# Changing a nanobody against pantoate–beta-alanine ligase

The target was pantoate–beta-alanine ligase from an unclassified Bradyrhizobium, possibly just one domain of it. The site spanned a helix, a neighboring strand and nearby loops.

Target sequence: MSSRNRYLIQEERRRAGAIRGGLFAARAEFQAGERDGKELLVIAEQYLETVDRLQYLELFDADTLEPVESPLHRPATLCAAAYIGSTHLIDNVLLDRICPVAAPSCL

Starting nanobody: QVQLVESGGGLVQAGDSLRLSCAASGRKISLYDIAWFRQAPGKEREFVAAINNDGDSTYYADSVRGRFTISKDNAKNTVNLRMNSLKSEDTAIYYCAAMTPSLRNLYRDDGWYTYWGQGTQVTVSS

Modelled complex:
């Protein structure tokens, strides 16, 4: 593997981490009391400027997967899908007042 | 944060055409679904047209379908609304709005649009 190819893979990994970083930032604000769905989307959005194409960034009801009401009154999932290079990345976090510690989307 | 500024409004006669532009700054327009809404005096704000972030899907209110065309110019960072065959009923303040891309039919719901322009007045006289 050439050093240029290794650099490109590492750069794509760094940008992929920004997607998860944005989702975690929104979850941290939710845990701190933010319940306006639009504000949570704004927080996550700030981390996604470097993706090559943003497919969606959206809140769903955690149980029904239907659109949420704002302010949030029920558990929600914040989902992002984006392209970085040729890679299609999908990630999500659970927004619930009480998250199971073992669940990756809650950590 | 994206800022949106509408332009191109004015006074025209019924049957005329007009082109509105929504210029974005601060962020790339390709990150957002963009919509036009309008509000006539004494009426609720209503959906007019939307274009998804990729620019390949467009949506129209029934009242404007066939007369209005929404398009996106990523190089100029603008969204345009070409309005043909204008009617007095089209008189309103027209607003450009942006939200992050959605898989749902949220594009008609003004409650989910985070960023809004100040509006541009369109007046159609008979």
């Amino acid at each position: 593997m050439s050093s240029r190819n290794r650099y490109l893979i590492q750069e794509e990994r760094r940008r992929a981490g920004a997607i998860r970083g944005g989702l975690f930032a929104a979850r941290a604000e939710f845990q701190a009391g933010e319940r306006d769905g639009k504000e949570l989307l704004v927080i996550a959005e700030q981390y996604l400027e470097t993706v090559d194409r943003l497919q969606y960034l959206e809140l769903f009801d955690a149980d029904t997967l239907e659109p949420v009401e704002s302010p949030l009154h029920r558990p929600a999932t914040l989902c992002a899908a984006a392209y970085i290079g040729s890679t299609h990345l999908i990630d999500n976090v659970l927004l619930d007042r009480i998250c199971p510690v073992a669940a990756p989307s809650c950590l | 944060q994206v800022q949106l500024v509408e332009s191109g409004g004015g006074l025209v006669q019924a049957g005329d055409s007009l082109r509105l532009s929504c210029a974005a700054s601060g962020r790339k327009i390709s990150l957002y679904d963009i919509a036009w809404f309008r509000q006539a005096p004494g009426k609720e704000r209503e959906f007019v047209a939307a274009i998804n972030n990729d620019g390949d899907s467009t949506y129209y209110a029934d009242s404007v379908r066939g007369r209005f065309t929404i398009s996106k110019d990523n190089a100029k960072n603008t969204v345009n609304l070409r309005m043909n065959s204008l009617k007095s009923e089209d008189t309103a303040i027209y607003y450009c709005a942006a939200m992050t891309p959605s898989l749902r039919n949220l594009y008609r719901d003004d409650g989910w649009y985070t960023y809004w322009g100040q509006g541009t007045q369109v007046t159609v006289s008979s």

Numbering is sequential along each chain, with no antibody scheme. All structures and binding effects were computed, not measured. Each step made one nanobody change to the best design so far and was judged against that design.

## Trp112 to Lys

Changing Trp112 to Lys in CDR3 was predicted to boost binding, and it was kept. Tryptophan had rested against target Gly37, Lys38, Leu41, Leu59 and Val68. Lysine traded that for a hydrogen bond to the Val68 backbone, while nanobody Leu103 gained contact with target Phe60. A flexible, polar side chain may have suited this spot better.

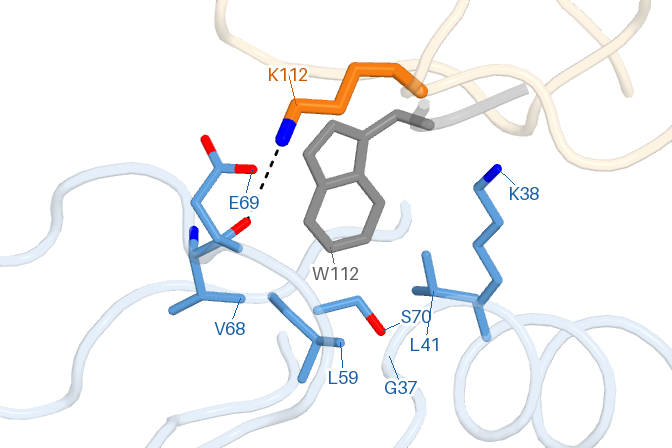
Trp112 to Lys near target Lys38, Leu41 and Val68, with the old side chain gray, the new one orange and target residues blue. The close-ups each come from a single predicted structure, whose polar contacts are dashed; the text follows the consensus of the predictions, so the two can differ.

## Pro101 to Ile

Pro101 to Ile, in CDR3, was predicted to diminish binding sharply. Proline had nestled against target Leu54 and Gln55 and formed a backbone hydrogen bond with Leu57. The variant could not be placed reliably, so its contacts are unknown. Proline's rigidity may have shaped the loop for strand pairing.

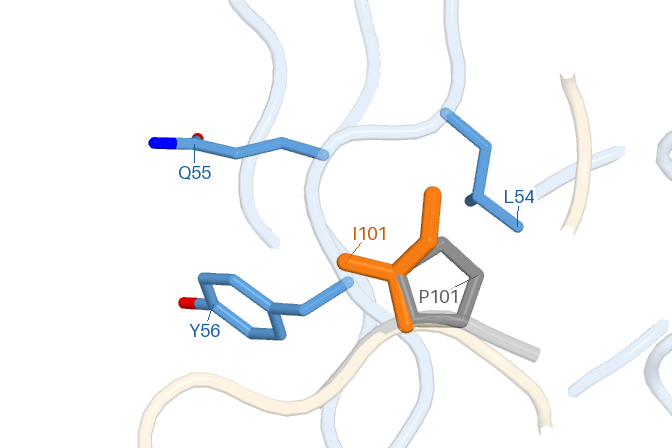
Pro101 to Ile beside target Leu54, Gln55 and Tyr56.

## Ser102 to Asn

Replacing CDR3's Ser102 with Asn was predicted to diminish binding. Serine's hydrogen bond to target Glu58 became simple contact, and nanobody Thr100 lost its bond to the target Leu57 backbone. The larger amide probably fitted less neatly along the strand.

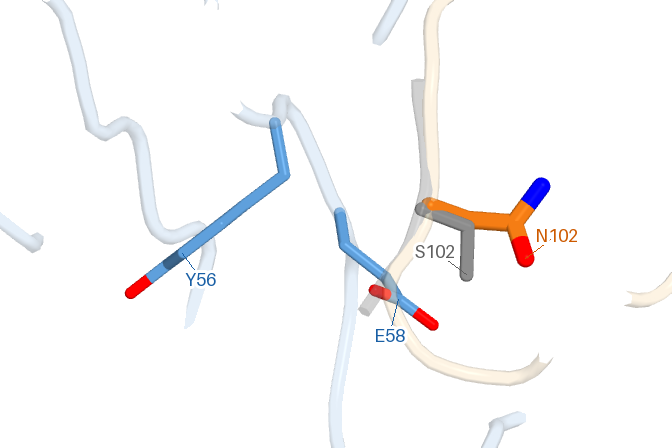
Ser102 to Asn beside target Tyr56 and Glu58.

## Tyr115 to Leu

Predicted binding was greatly diminished by Tyr115 to Leu in CDR3. Tyrosine had leaned on target Glu45 and hydrogen-bonded to it, whereas leucine, shorter and lacking a hydroxyl, hardly reached it. Nanobody Gly111 and Tyr113 also lost backbone bonds to target Lys38, and new contacts elsewhere apparently did not compensate.

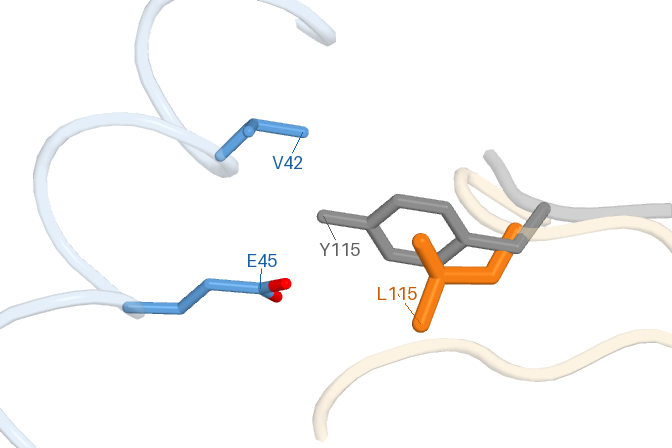
Tyr115 to Leu near target Val42 and Glu45.

## Thr114 to Glu

Thr114 to Glu, also in CDR3, was predicted to diminish binding. Threonine had only grazed target Lys38 and Val42. Glutamate pressed against Lys38 and Leu41 but brought its negative charge near Glu45, and both backbone bonds to Lys38 disappeared. Crowding, repulsion or both could have been responsible.

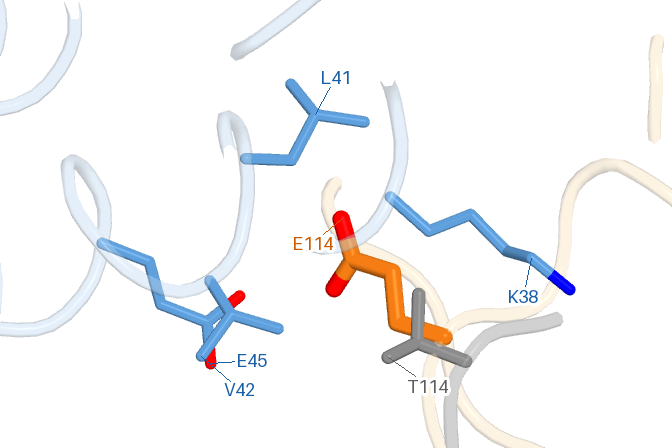
Thr114 to Glu among target Lys38, Leu41, Val42 and Glu45.

## Leu31 to Phe

In CDR1, Leu31 to Phe was predicted to boost binding and joined Lys112 in the best design so far. Leucine had touched only target Leu54, while phenylalanine also reached Glu45, Leu48 and Glu49. Its broad ring probably covered the surface between helix and strand more fully.

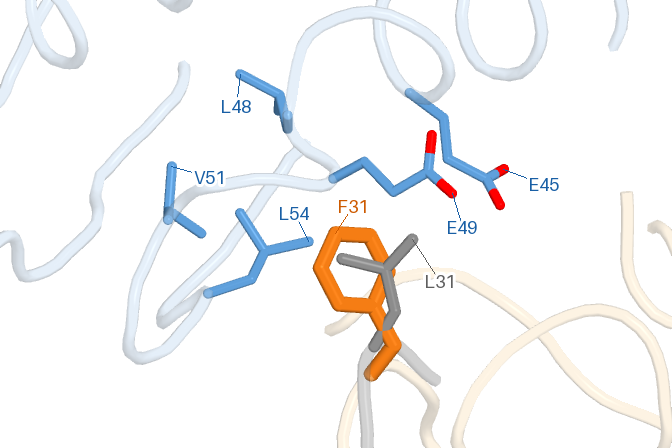
Leu31 to Phe near target Glu45, Leu48, Glu49 and Leu54.

## Tyr115 to Gln

Changing Tyr115 to Gln was predicted to diminish binding. Glutamine lost tyrosine's hydrogen bond and packing with target Glu45 and merely brushed Val42. Together with the leucine result, this suggested that neither polarity nor hydrophobicity alone could replace a long ring tipped with a hydroxyl.

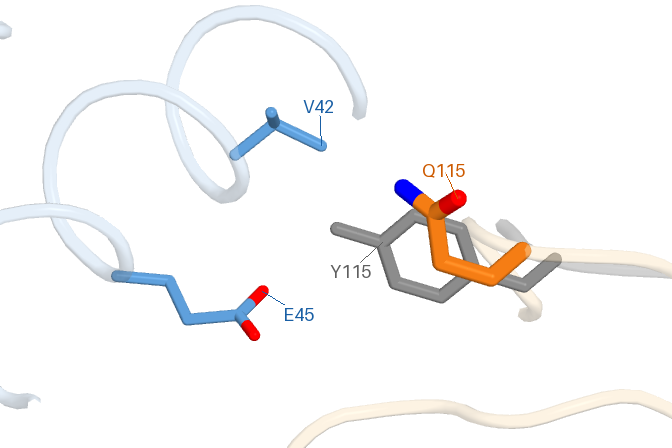
Tyr115 to Gln near target Val42 and Glu45.

## Arg27 to Lys

Arg27 to Lys in CDR1 left predicted binding essentially unchanged, so arginine stayed. Arginine had lain against target Glu45 and formed a salt bridge with it. Lysine bridged to both Glu45 and Glu49, suggesting that either positive side chain could serve this acidic patch.

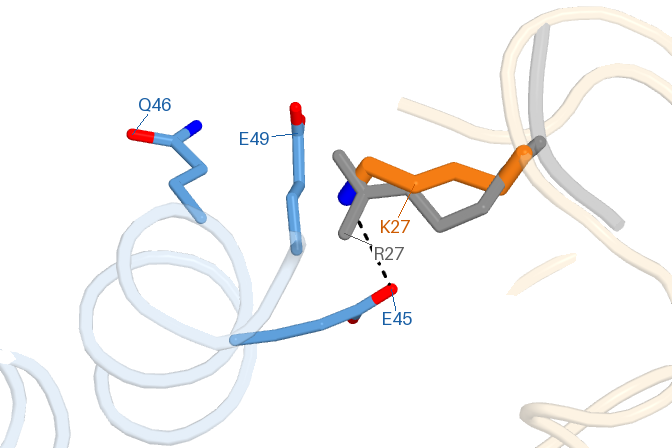
Arg27 to Lys near target Glu45, Gln46 and Glu49.

## Phe31 to His

With Phe31 changed to His, predicted binding held about level, and phenylalanine was retained. Histidine kept contact with target Glu49 and Leu54, gave up Glu45 and Leu48, and hydrogen-bonded to the Val51 backbone. That bond may have offset the smaller ring's reduced coverage.

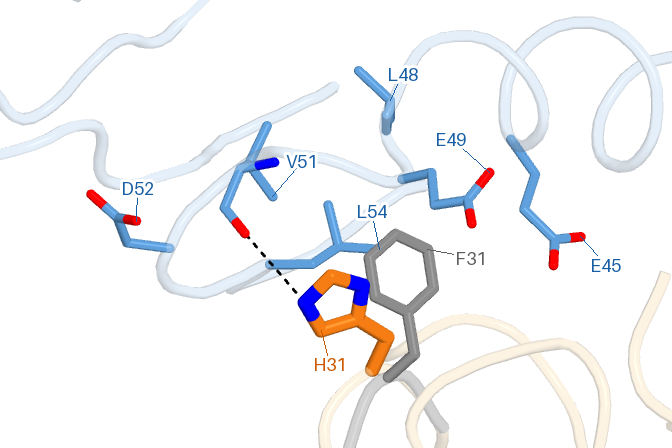
Phe31 to His near target Glu49, Val51 and Leu54.

## Phe31 to Ile

Phe31 to Ile was predicted to diminish binding. Of phenylalanine's target partners, isoleucine kept only a faint touch on Leu54. Both rings had outperformed the branched aliphatic residues, so shape and reach seemed to matter more here than hydrophobicity.

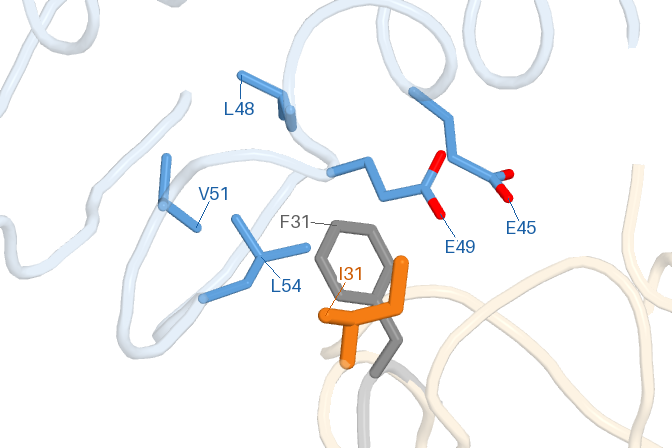
Phe31 to Ile near target Glu45, Leu48, Glu49 and Leu54.

## Thr100 to Ile

Swapping Thr100 for Ile in CDR3 was predicted to diminish binding. Isoleucine kept threonine's contacts with target Glu45 and Leu57 and added Leu41, but lost the hydrogen bond to the Leu57 backbone. Nanobody Arg104 also lost its hold on target Phe60 and Leu65. The hydroxyl was probably worth more than the added packing.

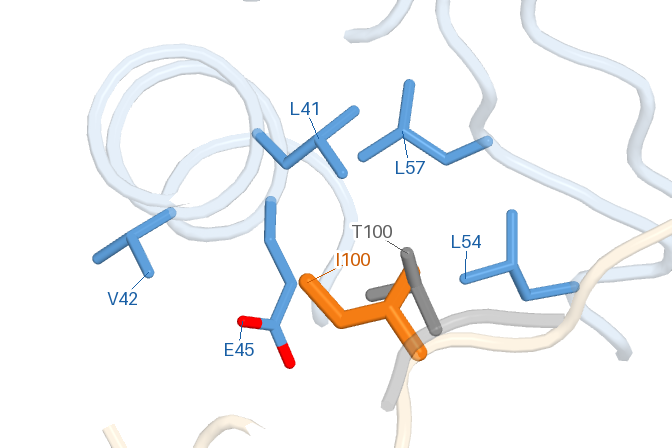
Thr100 to Ile near target Leu41, Glu45 and Leu57.

## Tyr32 to Asn

Predicted binding was diminished when CDR1's Tyr32 became Asn. Asparagine still hydrogen-bonded to target Glu45 but no longer lay against it, and nanobody Phe31 lost contact with target Leu48. The ring therefore seemed to contribute beyond the hydrogen bond.

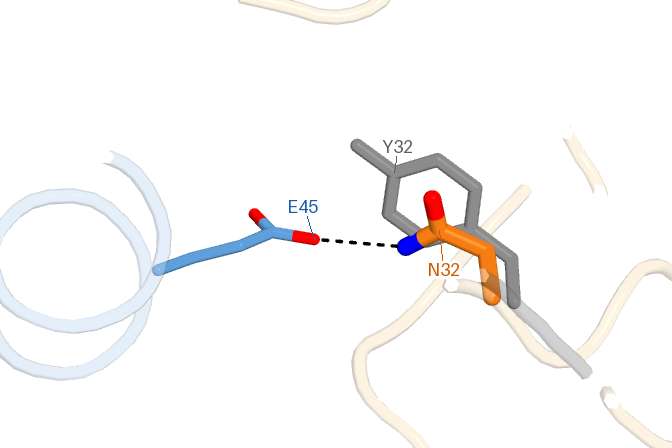
Tyr32 to Asn beside target Glu45.

## Gly111 to Asn

Gly111 to Asn in CDR3 made little difference to predicted binding and was not carried forward. Both residues bonded to target Lys38 through their backbone, which needs no particular side chain. Nanobody Arg104 gained a salt bridge to target Glu66 without evident benefit.

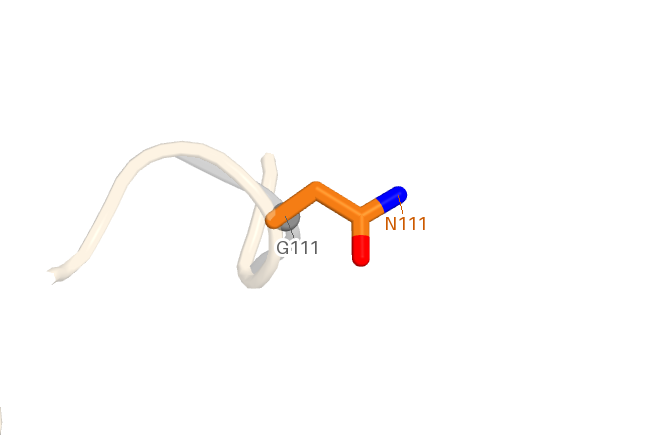
Gly111 to Asn, with no target residue close enough to be drawn.

## Asn53 to Asp

In CDR2, Asn53 to Asp was predicted to diminish binding severely. Asparagine had hydrogen-bonded to the backbone of target Leu54, while aspartate only skimmed Arg53, Leu54 and Gln55. An amide can donate a hydrogen bond to a backbone carbonyl and a charged carboxylate cannot, which likely explains the loss.

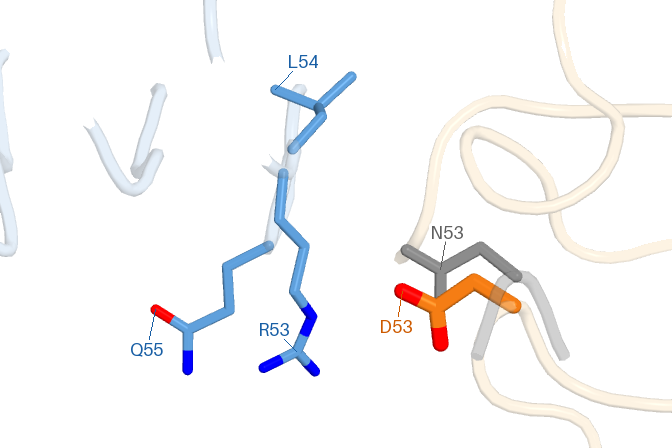
Asn53 to Asp beside target Arg53, Leu54 and Gln55.

## Thr114 to Phe

Thr114 to Phe was predicted to diminish binding greatly. Where threonine had made only glancing contact, the ring pushed against target Lys38 and Leu41, as glutamate had. The contacts alone did not explain the size of the drop, but a penalty for both charged and neutral replacements pointed toward bulk.

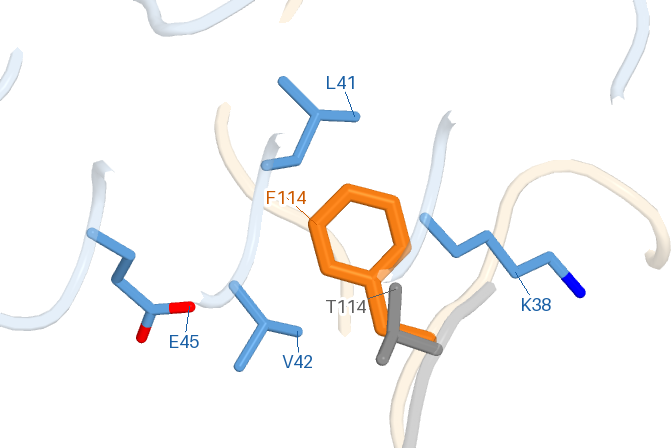
Thr114 to Phe among target Lys38, Leu41, Val42 and Glu45.

## Gly111 to Asp

Gly111 to Asp was predicted to boost binding and was kept. The backbone bond to target Lys38 remained, although aspartate sat near the like-charged Glu69. Nanobody Asn53 and Tyr107 gained hydrogen bonds to the target's Gln55 backbone and Glu58, respectively, while nanobody Phe31 and Arg104 lost some packing. Since asparagine had made little difference, the charge may have helped, perhaps by attracting Lys38, though no salt bridge appeared.

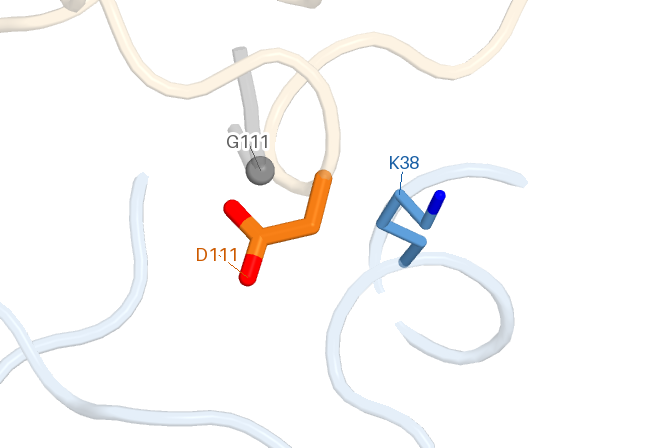
Gly111 to Asp near target Lys38.

## What this target wants from a binder

The best design overall combined Trp112 to Lys, Leu31 to Phe and Gly111 to Asp. It had a confidently modelled interface and was predicted to bind far better than the starting nanobody.

Final nanobody: QVQLVESGGGLVQAGDSLRLSCAASGRKISFYDIAWFRQAPGKEREFVAAINNDGDSTYYADSVRGRFTISKDNAKNTVNLRMNSLKSEDTAIYYCAAMTPSLRNLYRDDDKYTYWGQGTQVTVSS

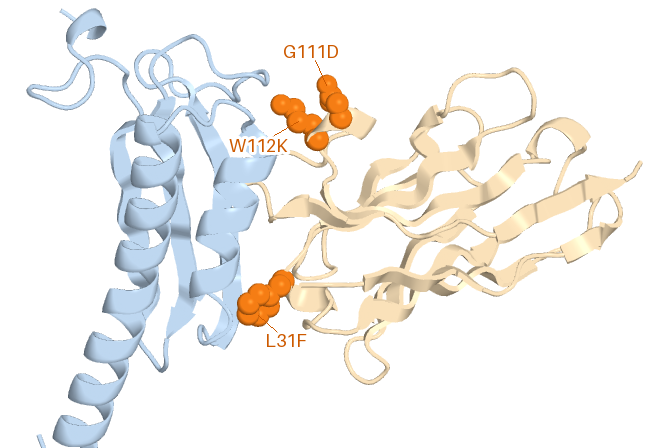
The final complex, with the target pale blue, the nanobody pale orange and the changed side chains as orange spheres.

Along the target strand from Leu54 to Glu58, the predictions favored precise hydrogen bonding: nanobody Asn53 and Thr100 to the backbone, Ser102 to Glu58, and Pro101 pairing with Leu57. Around target Glu45 and Glu49, they favored tyrosines at nanobody positions 32 and 115, a positive charge at 27 and a flat ring, Phe or His, at 31. Near target Lys38 and Val68, they favored Asp at nanobody position 111, Lys at 112 and the small Thr at 114.

The predictions argued against bulk at 114, a carboxylate at 53, branched aliphatic residues at 31, and replacing the proline or either tyrosine. Extra packing did not pay at 100 or 102, where it cost a hydrogen bond to the strand.